# Minibinder design review: Actinomadura TIGR04222 domain-containing membrane protein

The target was a TIGR04222 domain-containing membrane protein from Actinomadura.

Target sequence, possibly a single domain: MGELSTYEIAFLCGGPRRVAQTALLALVEGRRVRVSRTHRVEAVRARPDAPAQAAPDDPLQAALLERVPGTGTMLGPLLAAVAETPELQEIAAALRERGLLRGASRPTRKGKAARRGLAESPVTTDLARLAALGPEAVEDARMREILGTDDPKPIKLPRTKHRGNNLEASNLPDSQYNSF

Starting minibinder: SNYLEKYFERIYKKFIKSGSEEAFFEFINSVKSIFLYESKENREIFLKLLKKYFKKDGIDYEEFKKYVFND

The two are predicted to dock like this:
Amino acid sequence: MGELSTYEIAFLCGGPRRVAQTALLALVEGRRVRVSRTHRVEAVRARPDAPAQAAPDDPLQAALLERVPGTGTMLGPLLAAVAETPELQEIAAALRERGLLRGASRPTRKGKAARRGLAESPVTTDLARLAALGPEAVEDARMREILGTDDPKPIKLPRTKHRGNNLEASNLPDSQYNSF
Amino acid sequence: SNYLEKYFERIYKKFIKSGSEEAFFEFINSVKSIFLYESKENREIFLKLLKKYFKKDGIDYEEFKKYVFND
Repeated sequence: MGELSTYEIAFLCGGPRRVAQTALLALVEGRRVRVSRTHRVEAVRARPDAPAQAAPDDPLQAALLERVPGTGTMLGPLLAAVAETPELQEIAAALRERGLLRGASRPTRKGKAARRGLAESPVTTDLARLAALGPEAVEDARMREILGTDDPKPIKLPRTKHRGNNLEASNLPDSQYNSF
Repeated sequence: SNYLEKYFERIYKKFIKSGSEEAFFEFINSVKSIFLYESKENREIFLKLLKKYFKKDGIDYEEFKKYVFND
């Protein structure tokens, strides 16, 4: 069996979400992205007086970066969007070509054997730990906590009804909740 | 300070009017800037305004604080 890429290991061991988490962690370690404990993801901006930032290491990192707005976004929806990208689907296609995956995400018998072997292999980086073993194996405690928990519940904002029927009117305009 | 109160009212009104994720994060950034660049006195005035308006509008101040202070 040929050497599996980090993303192929991540997909086989944890599915599309783990691939997205692995790409995110790579961007965090490369200082292209930062993630807060409240799961806000932001792109790190190039400074005008610093050397030009290198291009993202791979197409999946590039796809993830393209989905981070200037003011940031929440981790949960970001990972879900990345999991649906063509770049991530190419990882699944590569696994199918190797005979390790069938259909969308089901491992073959050969795939299950490979996954068992990967779980026993020594790992020396947090990217490798995350890919093969999941968030709980990440040694960076901050990233382990962030990757191992769900997004916080969105903060509820007041509703101001311009059309009436609101028992308590606010002097603020009506607001729409979103996923934050 | 009177400048600080006028500033707070402007950014808060923009945030509440929009309610979008973008507006929320812009408001977070504005609050962070106060705590990074303003005097201790002005930070305390700003905190009182923040608590006052959040109480009036029923916004969970303790959860909001996490976005500002829990990096």

All structures and binding effects here are computed predictions, not measurements, and may be mistaken.

1. F15Q/E63L was expected to make the starting design a much weaker binder. In the binder, F15 on helix 1 had packed against target L157, and E63 on helix 4 against target I155. The variant could not be placed reliably on the target. Trading an aromatic ring for a polar amide may have spoiled a hydrophobic contact, but this step did not separate the swaps. The starting design remained the incumbent.

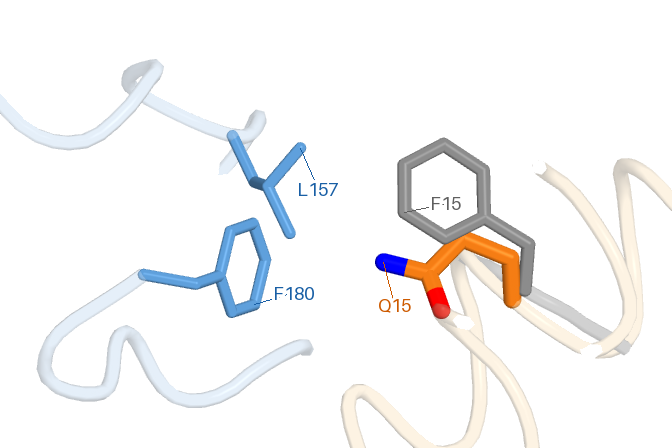
F15Q is overlaid on the earlier pose near target L157 and F180, with the old side chain gray, the new one orange and target residues blue. The close-ups each come from a single predicted structure, whose polar contacts are dashed; the description keeps to bonds found in a majority of the models.

2. K56R/E63Y gave a much weaker predicted binder and was dropped. Binder K56, on helix 3, had made no lasting target contact, whereas E63 lay against target I155. A bulky, rigid tyrosine may have fitted poorly there, though without a dependable pose neither swap could be singled out.

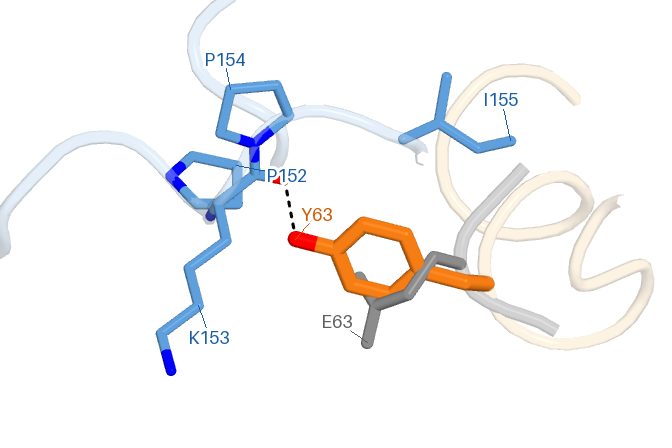
E63Y is shown beside target P152, K153, P154 and I155.

3. With E9K, the design was expected to be a stronger binder, and it became the incumbent. The swap reversed a charge on binder helix 1, but neither glutamate nor lysine consistently touched the target. The binder shifted its position, and the contacts did not explain the gain.

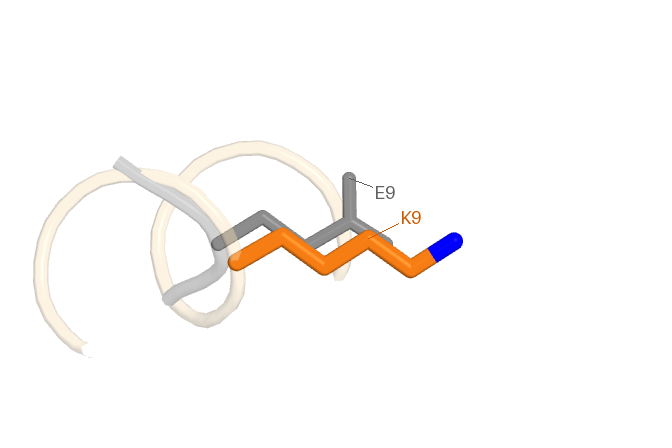
E9K is shown with no target residue near enough to draw.

4. E21R/E22M was expected to yield a much weaker binder than the E9K incumbent and was discarded. On binder helix 2, E21 had only grazed target G72, T73 and M74 in the shifted pose, while E22 rested on target T71. No convincing complex emerged for the variant. Removing two negative charges and adding a positive one may have suited this arginine-rich target poorly.

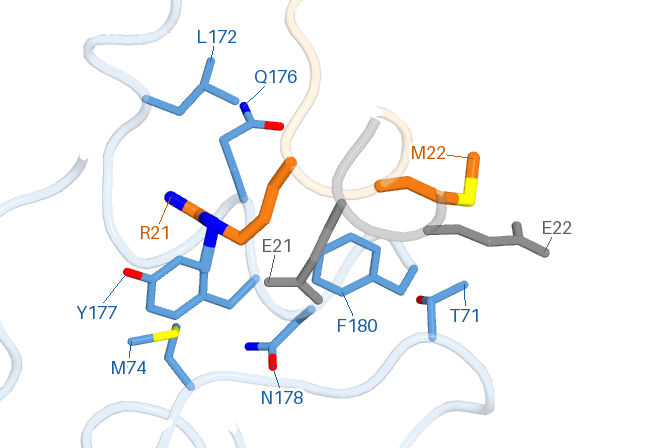
E21R/E22M is shown among target residues including T71, M74 and F180.

5. I16L/N29D produced a stronger predicted binder, and both swaps joined E9K in the incumbent. On binder helix 1, L16 packed against target P158 as isoleucine had. On helix 2, the hydrogen bond from N29 to target R40 became a salt bridge from D29, despite the like charge of target E42 nearby. The pose moved again, letting binder E21 pack against target T73 and F180 and hydrogen-bond to the backbone of target M74. The new charge pair was a plausible contributor, although neither swap was tested alone.

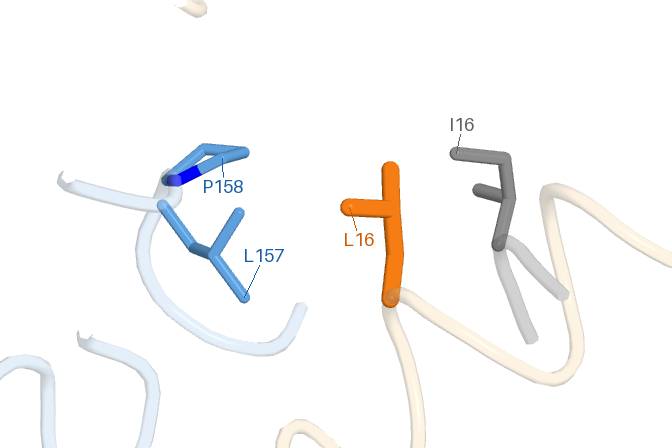
I16L is shown next to target L157 and P158.

6. F24Y was expected to make a much weaker binder, so the incumbent stood. Binder F24, on helix 2, had packed against target I155 and F180, and the tyrosine variant had no trustworthy placement. Since only a hydroxyl was added, this hydrophobic site probably lacked either room or a hydrogen-bond partner for it.

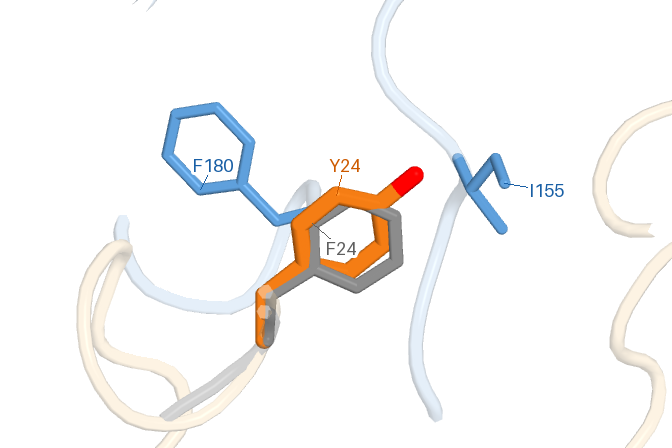
F24Y is overlaid on the earlier pose beside target I155 and F180.

7. After D29L/K66H, the prediction was for a much weaker binder, and neither swap was kept. Binder D29 had formed the salt bridge with target R40, while K66 on helix 4 only brushed target T38. The new contacts were uncertain, but leucine cannot pair with arginine's charge, making the lost bridge the likelier cause.

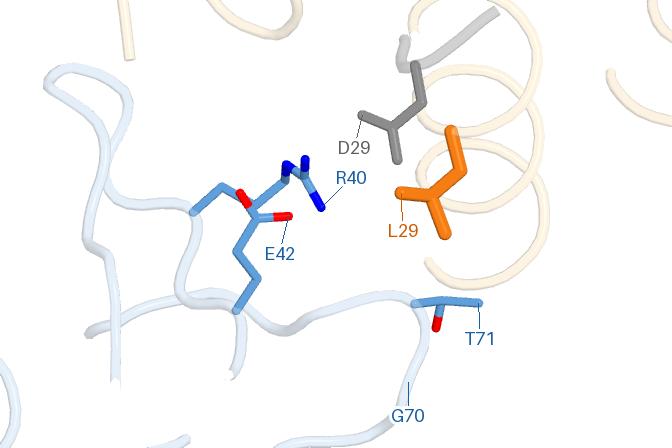
D29L is shown with target R40, E42, G70 and T71.

8. The E21D/I59V variant was expected to be a much weaker binder and was set aside. Binder E21 had hydrogen-bonded to target T73 and the M74 backbone, and I59, in a binder loop, had packed against target L157 and P158. Each swap preserved the chemistry but removed a carbon. Either side chain may have fallen short of its partners, though no reliable pose was available to show it.

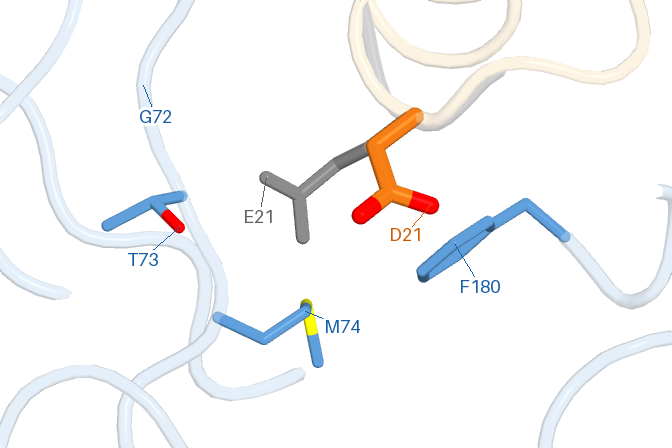
E21D is overlaid on the earlier pose near target G72, T73, M74 and F180.

9. E5K left the expected binding strength about unchanged and was not carried forward. This position on binder helix 1 made no persistent target contact before or after, although the pose shifted. The same charge reversal had helped at binder position 9, so added positive charge did not appear to be a general benefit.

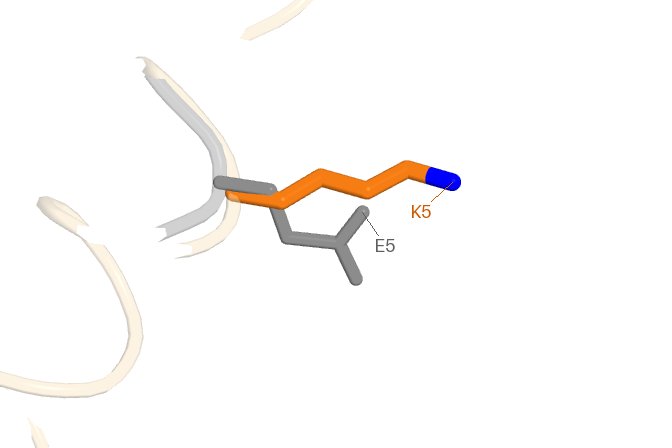
E5K is shown without target residues, none being close enough to draw.

10. K17Q/F25V led to a much weaker predicted binder, leaving the incumbent in place. Binder K17, on helix 1, had scarcely reached target T160, but F25 on helix 2 had lain across target R40 and the loop from T71 to M74. The variant's placement was unresolved. A small, branched valine could hardly cover the same surface as the ring, which made F25V the main suspect.

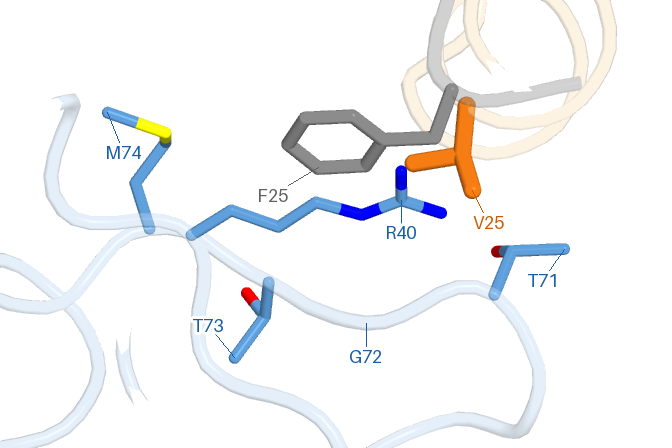
F25V is overlaid on the earlier pose against target R40 and T71 through M74.

11. For I28D/D29S, a much weaker binder was expected, and the pair was rejected. On binder helix 2, I28 had made glancing contact with target R40, the salt-bridge partner of D29. The swaps moved the negative charge back by one residue, and no credible complex resulted. Neighboring helical side chains point about 100 degrees apart, so the acid may have been misdirected. Losing the hydrophobic isoleucine may also have unsettled the binder's fold.

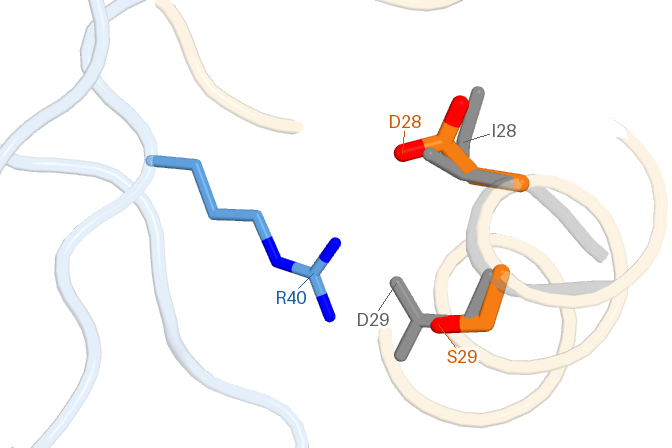
I28D/D29S is overlaid on the earlier pose beside target R40.

12. F15Y/E63L was expected to give a much weaker binder and was not retained. Binder F15 and E63 had rested against target L157 and I155, respectively, and their replacements could not be located with confidence. As in step 1, a more polar residue at position 15 might have disturbed hydrophobic packing, but both steps included E63L, which left the cause open.

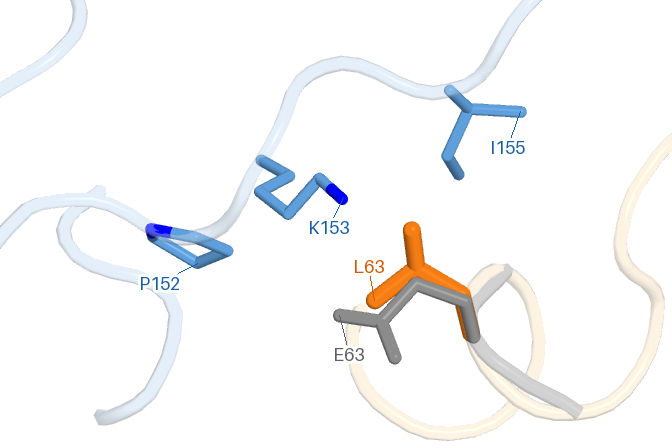
E63L is overlaid on the earlier pose near target P152, K153 and I155.

13. With E21D/F24Q, the design was expected to be a much weaker binder, and the incumbent was kept. The swaps shortened the binder acid that reached target T73 and M74 and removed the ring that met target I155 and F180. The modelled complex was unreliable. Step 6 had already suggested that position 24 tolerated polarity poorly, but either swap could have contributed.

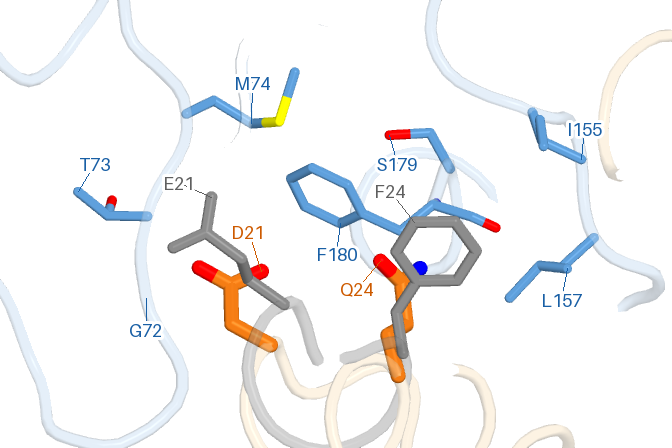
E21D/F24Q is overlaid on the earlier pose among target residues including T73, M74, I155 and F180.

14. N70W made for a much weaker predicted binder and was dropped. Binder N70, at the end of helix 4, had sat against target R37, and the variant found no well-defined position. The large indole ring may have crowded this edge of the interface.

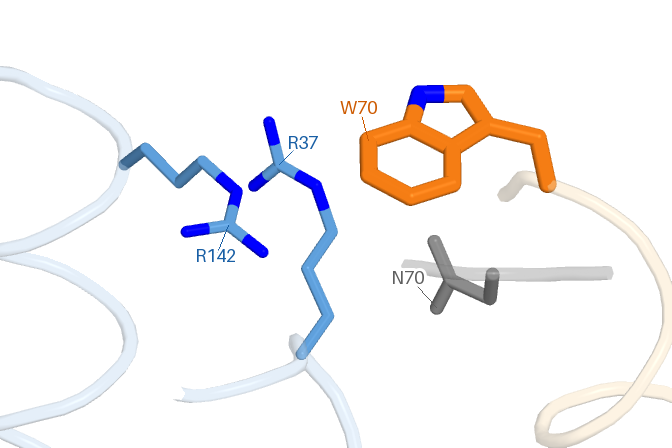
N70W is overlaid on the earlier pose near target R37 and R142.

15. E63L/K66Y was expected to make a stronger binder, and both swaps entered the incumbent. On binder helix 4, L63 kept the contact with target I155 and added K153. Binder Y66 packed against target T38 and P152, where lysine had only skimmed T38. Neighboring binder Y67 gained packing against target P152 and hydrogen bonds to the backbone of P152 and K153, while losing target M74. Binder L16 lost its contact with target P158, and binder K32 no longer sat near the like charge of target R40. Less polar side chains probably seated helix 4 better against this proline-rich target loop, though neither swap could take sole credit. The result also pointed to the F15 swaps as the likelier problem in steps 1 and 12.

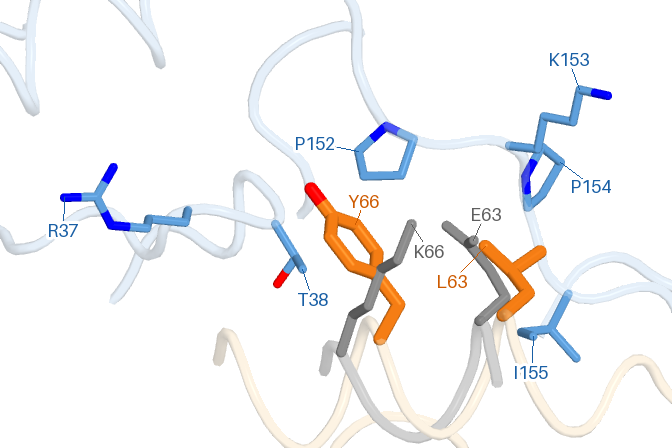
E63L/K66Y is shown with target R37, T38 and P152 through I155.

The best design overall carried E9K/I16L/N29D/E63L/K66Y. It was expected to be a much stronger binder than the starting design, and its interface was modelled with confidence.

Final sequence: SNYLEKYFKRIYKKFLKSGSEEAFFEFIDSVKSIFLYESKENREIFLKLLKKYFKKDGIDYELFKYYVFND

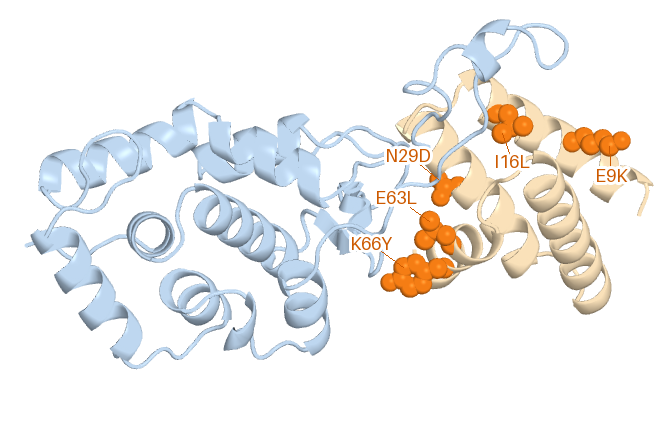
The whole final complex is shown with the target pale blue, the binder pale orange and the side chains that differ from the start as orange spheres.

The predictions favored a hydrophobic binder face against the target's P152 to P158 loop and F180. In the binder, F15, L16 and I59 met target L157, F24 met target I155 and F180, and L63, Y66 and Y67 covered the start of that loop, with Y67 hydrogen-bonding to its backbone. Binder F25 supplied a broad ring across target R40 and T71 to M74. The favored polar contacts came from an aspartate at binder position 29, which paired with target R40 as binder D71 did, and a glutamate at position 21 that reached target T73 and M74. Binder N70 added a backbone hydrogen bond with target R37.

The clearest things to avoid in the binder, each predicted from a single swap, were a hydroxyl on F24 and tryptophan at position 70. With less certain attribution, paired swaps argued against more polar residues at 15, shorter side chains at 21, 25 or 59, tyrosine at 63, and removal of the acids at 21, 22 or 29.